# A minibinder for an XdhC/CoxF maturation factor

An arginine stands out at this site, a long, charged side chain on a target helix otherwise rich in small and aliphatic residues. The target is a xanthine and CO dehydrogenases maturation factor of the XdhC/CoxF family, from Paracoccaceae, possibly a single domain of it.

Target sequence: MVVFGEGPEADGFAMLAAAAGYPVARPDRARPEEIDPRSAVVLFFHDHERELDILTAALDSDAFWIGAQGSRTAHARRCEGLQDRGVAKPAIDRVRGPIGLIPGTRDPRVLSISVLAEIIEAAR

Starting minibinder, 70 residues: SSESEEEEEEEEEEEEDFLRIARIFLADDPALLRTIVYVVERDPDFNSRSAKIFLRAAREVLREHEEAQQ

Predicted starting complex, target first:
């Protein structure tokens, strides 16, 4: 799994996925040549410009799952930002949000469990 | 007033969500679900009501799985 971002959500998810035996990388930027079809890409960012840079690069990869934390409203703005950068709609549609099987949770640890379950379900 | 009833309904909905989640982990690998329970049990930040509901649901799923193997 390739995890972007800092804070309790990113740290909790990375720790949980690593404990579950998944390879976890936390790079400073998305390198699509290093992201393969067995990879899931998860963004836990608060900086809109940084987020769009990473998503644009990640969408050049064949990752089976690409998702970013945020509300429905934040996700809509994210999609508009990608469109403004010239990203094609089929690629934009690969970005999942809101993420997690229980997206309304206020508990960052519950969010981490919920997101991991979503990724595992999607991998089947 | 129906605060107690609302809390029970929210807990039941949350437990159903956690049962679904635990079954996803189990279907991937029973060892995965056991590992997640182990991590949640030992993380001091996992002391919320939701964490307790998850542990109850996950342990039930594990127990059912183990009985089915007998």
């Amino acid at each position: 799994m390739v995890v972007f971002g800092e804070g309790p959500e990113a740290d909790g998810f990375a720790m949980l996925a690593a404990a579950a035996g998944y390879p976890v990388a936390r790079p400073d930027r998305a390198r699509p040549e290093e992201i393969d079809p067995r990879s899931a890409v998860v963004l836990f960012f608060h900086d809109h410009e940084r987020e769009l840079d990473i998503l644009t690069a990640a969408l050049d990869s064949d990752a089976f799952w690409i998702g970013a934390q945020g509300s429905r409203t934040a996700h809509a703005r994210r999609c508009e930002g990608l469109q403004d950068r010239g990203v094609a709609k089929p690629a934009i549609d690969r970005v999942r949000g809101p993420i997690g099987l229980i997206p309304g949770t206020r508990d960052p640890r519950v969010l981490s469990i919920s997101v991991l379950a979503e990724i595992i379900e999607a991998a089947r | 007033s129906s605060e107690s009833e609302e809390e029970e309904e929210e807990e039941e909905e949350e437990e159903e969500d956690f049962l679904r989640i635990a079954r996803i982990f189990l279907a991937d690998d029973p060892a995965l679900l056991r590992t997640i329970v182990y991590v949640v049990e030992r993380d001091p930040d996992f002391n919320s009501r939701s964490a307790k509901i998850f542990l109850r649901a996950a342990r039930e799923v594990l127990r059912e799985h183990e009985e089915a193997q007998q």

The arginine is the target's Arg109, which initially forms salt bridges with the binder's loop residues Asp43 and Asp45. The binder's first helix lies across the target's Leu101, Ile102 and the helical stretch from Val110 to Glu121, while its second helix meets another target helix around Leu16 and Ala20.

All structures here are computed, and the effect of each change is inferred from how a prediction rates the interface, with nothing measured. Each step alters the template, meaning the best design so far, and every changed residue belongs to the binder.

## The first helix and its hydrophobic bed

Step 1 combines p.Asp17Tyr, p.Leu26Val, p.Asp28Glu and p.Phe46Tyr, and the modelled interface improves, making this the template. Tyr17 keeps the aspartate's contact with the target's Ile102 and extends to Pro103, nonpolar neighbours that plausibly suit a ring better than a carboxylate. Glu28 still rests on the target's Ile120 but gives up a hydrogen bond to its Tyr22. Tyr46 meets the target's Arg109 and Ile113 as phenylalanine did, and position 26 stays out of contact. No single change can be credited.

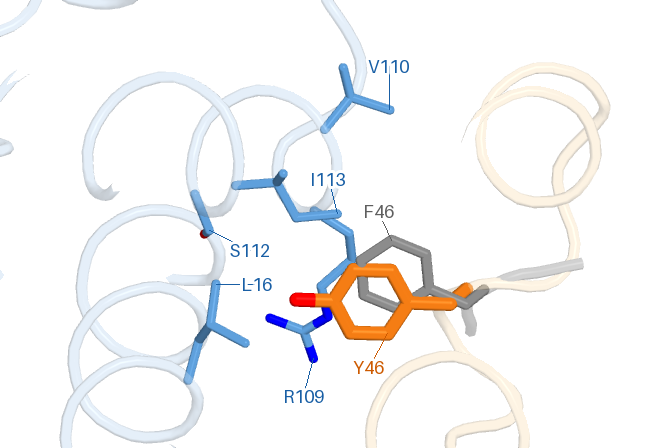
The p.Phe46Tyr change near the target's Arg109 and Ile113, with the old side chain gray, the new one orange and target residues blue. The close-ups each come from a single predicted structure, whose polar contacts are dashed; the discussion ignores those that don't recur across predictions.

Step 2, with p.Glu14Met, p.Tyr17Trp, p.Ile24Thr and p.Phe25Met, scores far below the template. The prediction finds no reliable placement, so only the old contacts can guide us. Ile24 lies against the target's Ala117, Ile120 and Glu121, and Phe25 against Ile113, Leu116, Ala117 and Ile120. A small polar residue and a flexible chain may cover this greasy surface poorly, though the other changes could contribute.

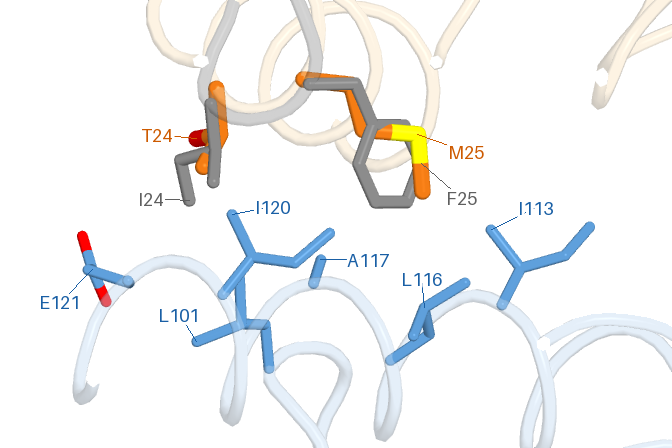
The p.Phe25Met and p.Ile24Thr changes beside the target's Ile113, Leu116, Ala117 and Ile120.

In step 3, p.Ile21Thr, p.Leu32Ile, p.Tyr46Lys and p.Phe54Leu weaken the modelled interaction. Ile21 spans the target's Leu101, Ile102, Ser114 and Ala117, whereas threonine retains only Ala117. Lys46 merely grazes the target's Arg109, a like charge, and Leu54 hardly reaches the Ile113 that phenylalanine covered. Ile32 adds the target's Tyr22 and the loop's polar contacts rearrange, but these apparently cannot offset the lost packing.

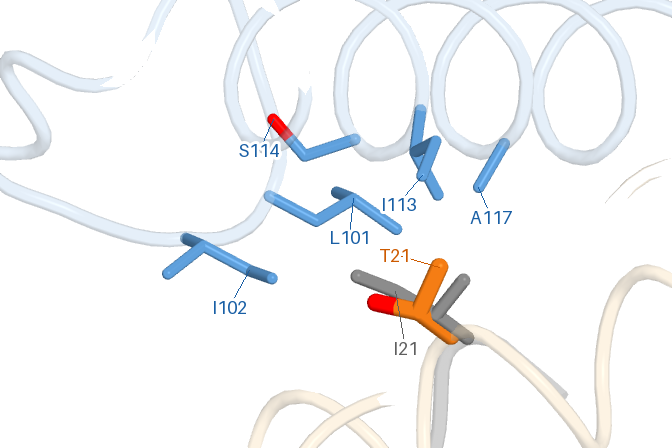
The p.Ile21Thr change among the target's Leu101, Ile102, Ser114 and Ala117.

The step 4 variant, carrying p.Ile21Val, p.Phe25Tyr and p.Leu32Ala, underperforms in silico. Val21 loses the target's Ser114, and Ala32 still touches its Ala20, though with a much smaller side chain. Tyr25 keeps the phenylalanine's partners and adds a hydrogen bond to the backbone of the target's Ile113, while the binder's Tyr46 slips off that residue. Either the trimmed side chains or the cost of burying a hydroxyl could be responsible.

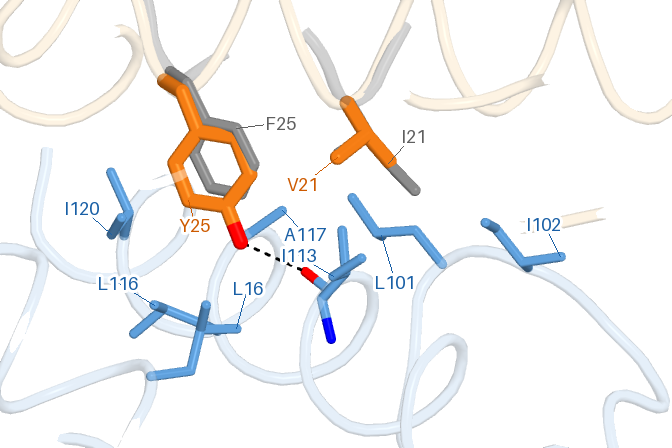
The p.Phe25Tyr and p.Ile21Val changes facing the target's Ile102, Ile113, Leu116 and Ala117.

## Around the target's Arg109

Step 5 introduces p.Glu8Arg, p.Glu14Leu, p.Glu16Gln and p.Ala51His, and the result outperforms the template in silico and replaces it. Previously idle positions now take part: Leu14 settles on the target's Ile102, and His51, on the third helix, lies against its Arg109. Positions 8 and 16 remain clear of the target, and Tyr46 loses Ile113. The added packing is a reasonable explanation, although removing glutamates also makes the binder less acidic.

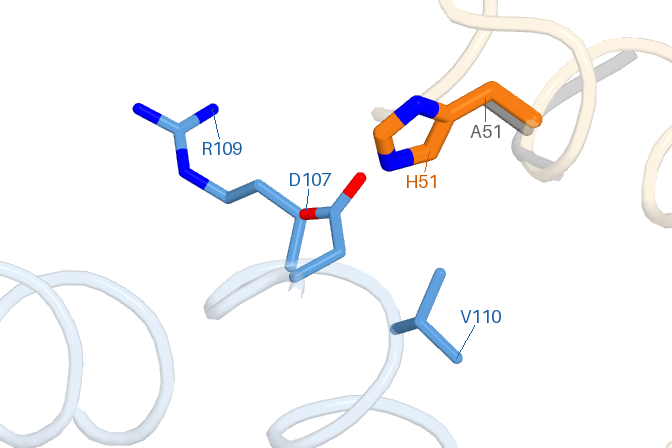
The p.Ala51His change beside the target's Asp107, Arg109 and Val110.

With p.Glu5Pro, p.Asp45Ala and p.Asn47Gly in step 6, the modelled interaction gets stronger, and all are carried forward. Ala45 surrenders the salt bridge to the target's Arg109 and only brushes it, so that ion pair seems dispensable. Neither position 5 nor 47 contacts the target, but His51 gains a hydrogen bond to its Asp107. Perhaps glycine lets the loop relax and the histidine settle.

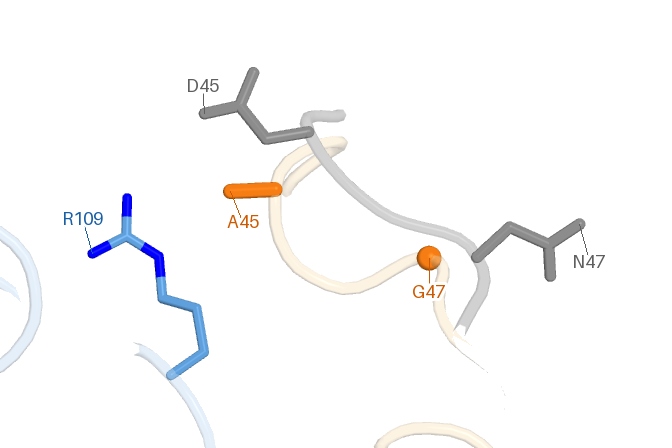
The p.Asp45Ala and p.Asn47Gly changes near the target's Arg109.

## The first helix and the start of the third

Step 7 brings p.Tyr17Arg, p.Phe18Asn, p.Ile21Thr and p.Phe25Tyr, and the modelled interface deteriorates sharply. No dependable pose emerges. In the template, Tyr17, Phe18 and Ile21 gather around the target's Ile102, with Phe18 also reaching Val110. Making them all polar or charged probably strips away that hydrophobic cover, and the role of Tyr25 cannot be separated.

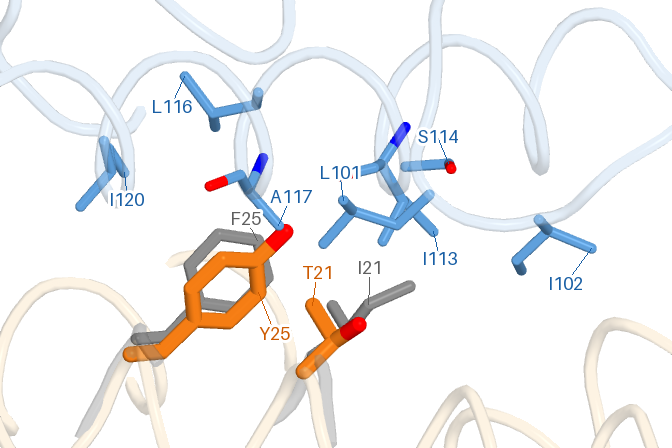
The p.Ile21Thr and p.Phe25Tyr changes, laid onto the template's pose, near the target's Ile102, Ile113 and Ala117.

Step 8, comprising p.Glu41Asp, p.Arg42Thr and p.Ser50Pro, scores above the template and succeeds it. The contacts do not explain why: positions 41 and 42 have no lasting target partner, and Pro50 skims the target's Val110 just as serine did. Proline often suits the start of a helix, so local stiffening is one possibility.

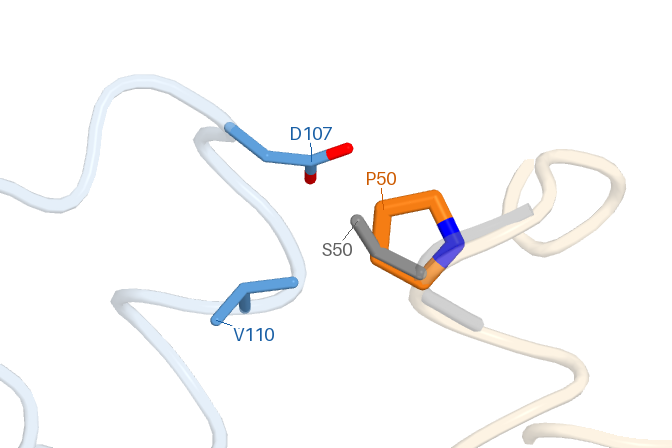
The p.Ser50Pro change near the target's Asp107 and Val110.

## The second and third helices

In step 9, p.Val39Ile, p.Glu60Arg and p.Glu67Ala leave the modelled interface essentially level, and the template stays. Isoleucine's extra carbon turns glancing contact with the target's Leu16 and Ala19 into proper packing, while positions 60 and 67 stay off the interface. Any benefit is either too small to register or cancelled by the other changes.

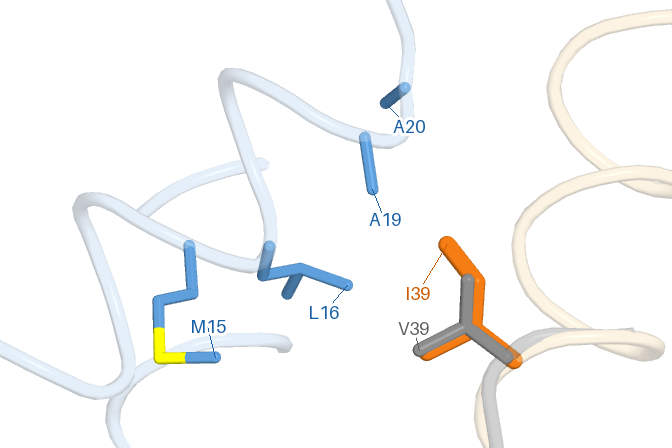
The p.Val39Ile change opposite the target's Leu16 and Ala19.

Step 10 makes p.Glu13Ile, p.Asp29Ser, p.His51Ser and p.Ala58Gly, and the design underperforms badly in silico. Of these positions only 51 touches the target in the template. Serine loses the histidine's hydrogen bond to the target's Asp107 and its packing on Asp107 and Arg109, with just a closer fit of Pro50 on the target's Val110 in return. That makes Ser51 the leading suspect, though effects on the binder's fold remain possible.

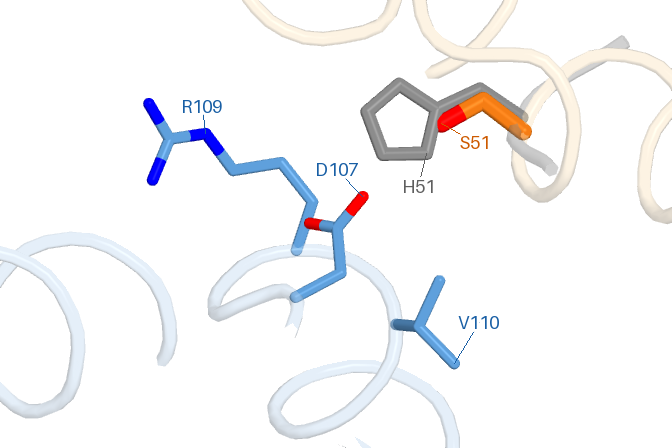
The p.His51Ser change beside the target's Asp107 and Arg109.

After p.Ile24Lys, p.Leu32Met, p.Val39Leu and p.His51Trp in step 11, the modelled interaction is much weaker. Trp51 reaches the target's Leu16, Arg109, Val110 and Ile113 but abandons Asp107, while Met32 extends to Ile120 and Leu39 to Met15. Lys24 trades hydrophobic packing for a salt bridge with the target's Glu121, which Arg20 loses. The binder's Leu14 and Phe18 also leave the target's Ile102. The new contacts seem to come at the price of unseating the first helix.

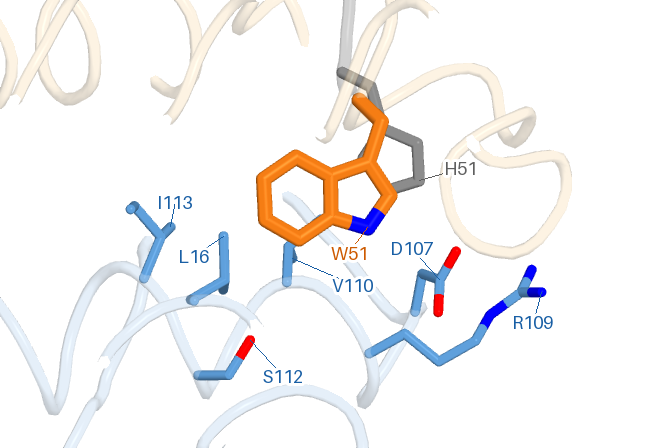
The p.His51Trp change among the target's Leu16, Asp107, Arg109 and Ile113.

Step 12 joins p.Ser2Pro, p.Val39Ile and p.Ala58Gly, and the modelled interface improves, giving a new template. Ile39 again fills out the contact with the target's Leu16 and Ala19, while positions 2 and 58 touch nothing on the target. Since Ile39 brought no net gain in step 9, it cannot simply take the credit. Gly58 is tolerated here, which makes it a less likely culprit in step 10.

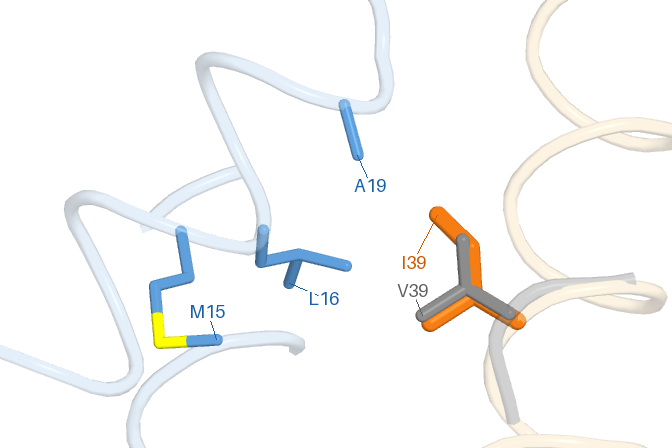
The p.Val39Ile change against the target's Met15, Leu16 and Ala19.

The step 13 set, p.Arg20Lys, p.Ala27Arg, p.Ile39Ala and p.Ala45Val, scores well below the template. Lys20 keeps the charge but holds neither the target's Leu101 nor the salt bridge to Glu121. Arg27 presses against the target's Arg124, presumably with repulsion. Ala39 loses the target's Leu16 and scarcely meets Ala19, while Val45 stays on Arg109. The disturbance spreads, as the binder's Ile24 lifts off Ala117 and Ile120 and His51 loses its hydrogen bond.

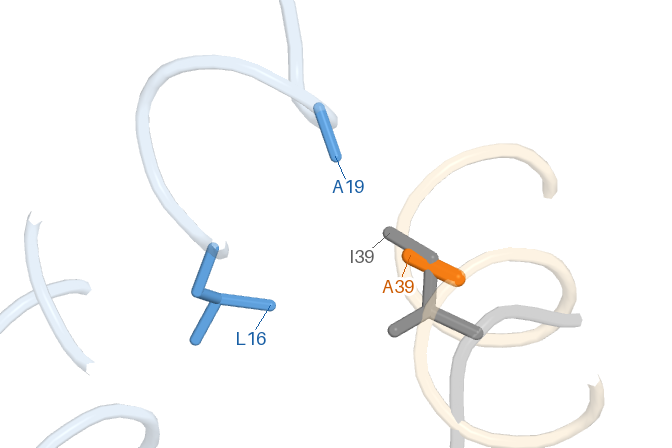
The p.Ile39Ala change opposite the target's Leu16 and Ala19.

## The face over the target's Ala117

Step 14 tries p.Phe18Ala, p.Ile24Val, p.Phe25His and p.Ile39His, and the modelled interface deteriorates severely. The binder's position becomes uncertain, so new contacts cannot be read. Alanine removes the ring that covered the target's Ile102 and Val110, and valine shortens position 24. The histidines introduce polar rings where Phe25 and Ile39 met hydrocarbon, likely a poor match.

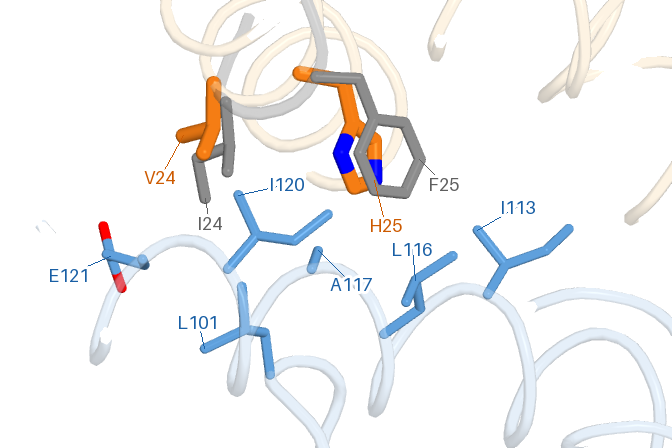
The p.Phe25His and p.Ile24Val changes, placed on the template's pose, by the target's Ile113, Ala117 and Ile120.

For step 15 the changes are p.Ile24Val, p.Phe25Leu and p.Tyr46Phe, and the variant underperforms in silico. Val24 retains the isoleucine's partners, and Phe46 keeps the target's Arg109 while adding Met15. Leu25, however, holds only Ala117, letting go of the target's Ile113, Leu116 and Ile120. The binder's Ile39 and Ala45 also lose Ala19 and Arg109, respectively. Hydrophobicity alone appears insufficient at position 25, where the ring's reach probably matters.

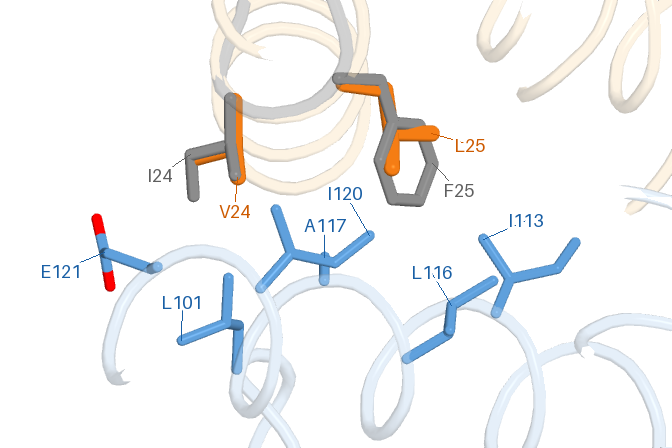
The p.Ile24Val and p.Phe25Leu changes over the target's Ile113, Leu116, Ala117 and Ile120.

With p.Phe18Leu, p.Arg20Val and p.Phe25Val, step 16 yields a far weaker modelled interaction. The prediction cannot place this variant with confidence. Both rings give way to smaller aliphatic groups, and valine cannot reproduce Arg20's salt bridge to the target's Glu121, so several anchors are probably compromised together.

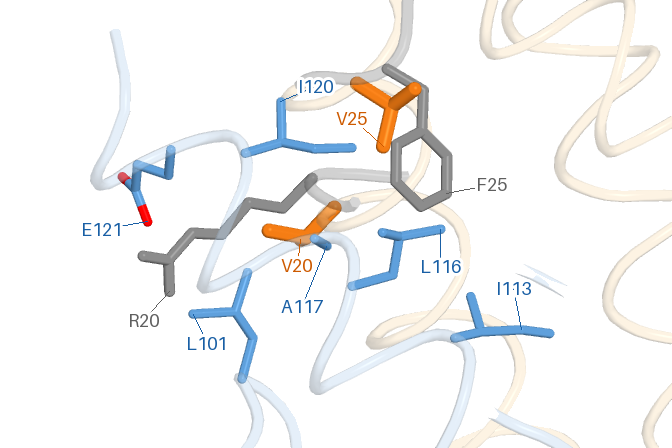
The p.Phe25Val and p.Arg20Val changes near the target's Leu101, Ile113 and Glu121.

Step 17 combines p.Leu14Phe, p.Ile21Thr and p.Phe25Gln and scores far below the template. Again there is no trustworthy pose. Threonine and glutamine bring polar groups to the patch around the target's Ala117 that Ile21 and Phe25 covered, a plausible cause. Whether phenylalanine could replace Leu14 on the target's Ile102 remains open.

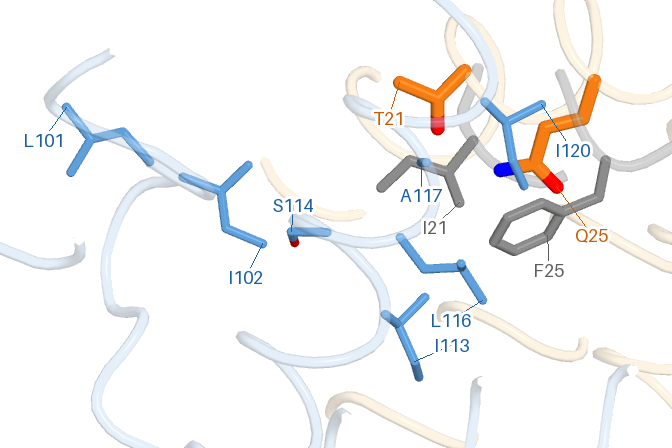
The p.Ile21Thr and p.Phe25Gln changes facing the target's Ile102, Ile113 and Ala117.

## The whole interface

The best design is the step 12 template, which accumulates the changes of steps 1, 5, 6, 8 and 12. It scores far above the starting design, and its interface is predicted with confidence.

Final sequence: SPESPEEREEEEELEQYFLRIARIFVAEDPALLRTIVYIVDTDPAYGSRPHKIFLRAGREVLREHEEAQQ

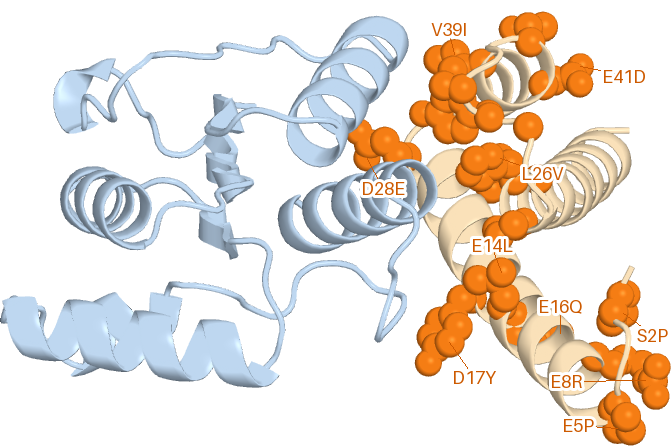
The final complex, with the target pale blue, the binder pale orange and side chains that differ from the start shown as orange spheres.

The predictions favor a continuous hydrophobic face on the binder's first helix. Leu14, Tyr17 and Phe18 surround the target's Ile102, while Ile21, Ile24 and Phe25 cover the surface around its Ala117. Every variant replacing Ile21, Ile24 or Phe25 scores lower, though always alongside other changes. The binder's Arg20 borders this face, pairing with the target's Glu121.

Elsewhere, the models favor aliphatic side chains at binder positions 32, 36 and 39 against the target's Leu16, Ala19 and Ala20, and phenylalanine at 54 against its Ile113. The target's Arg109 appears well served by packing from Ala45, Tyr46 and His51, without the starting salt bridges, and the histidine also hydrogen bonds to the target's Asp107. The predictions argue against small or polar replacements in the hydrophobic face, positive charges beside the target's Arg109 or Arg124, and added bulk that gains contacts while disturbing the first helix's hold on Ile102.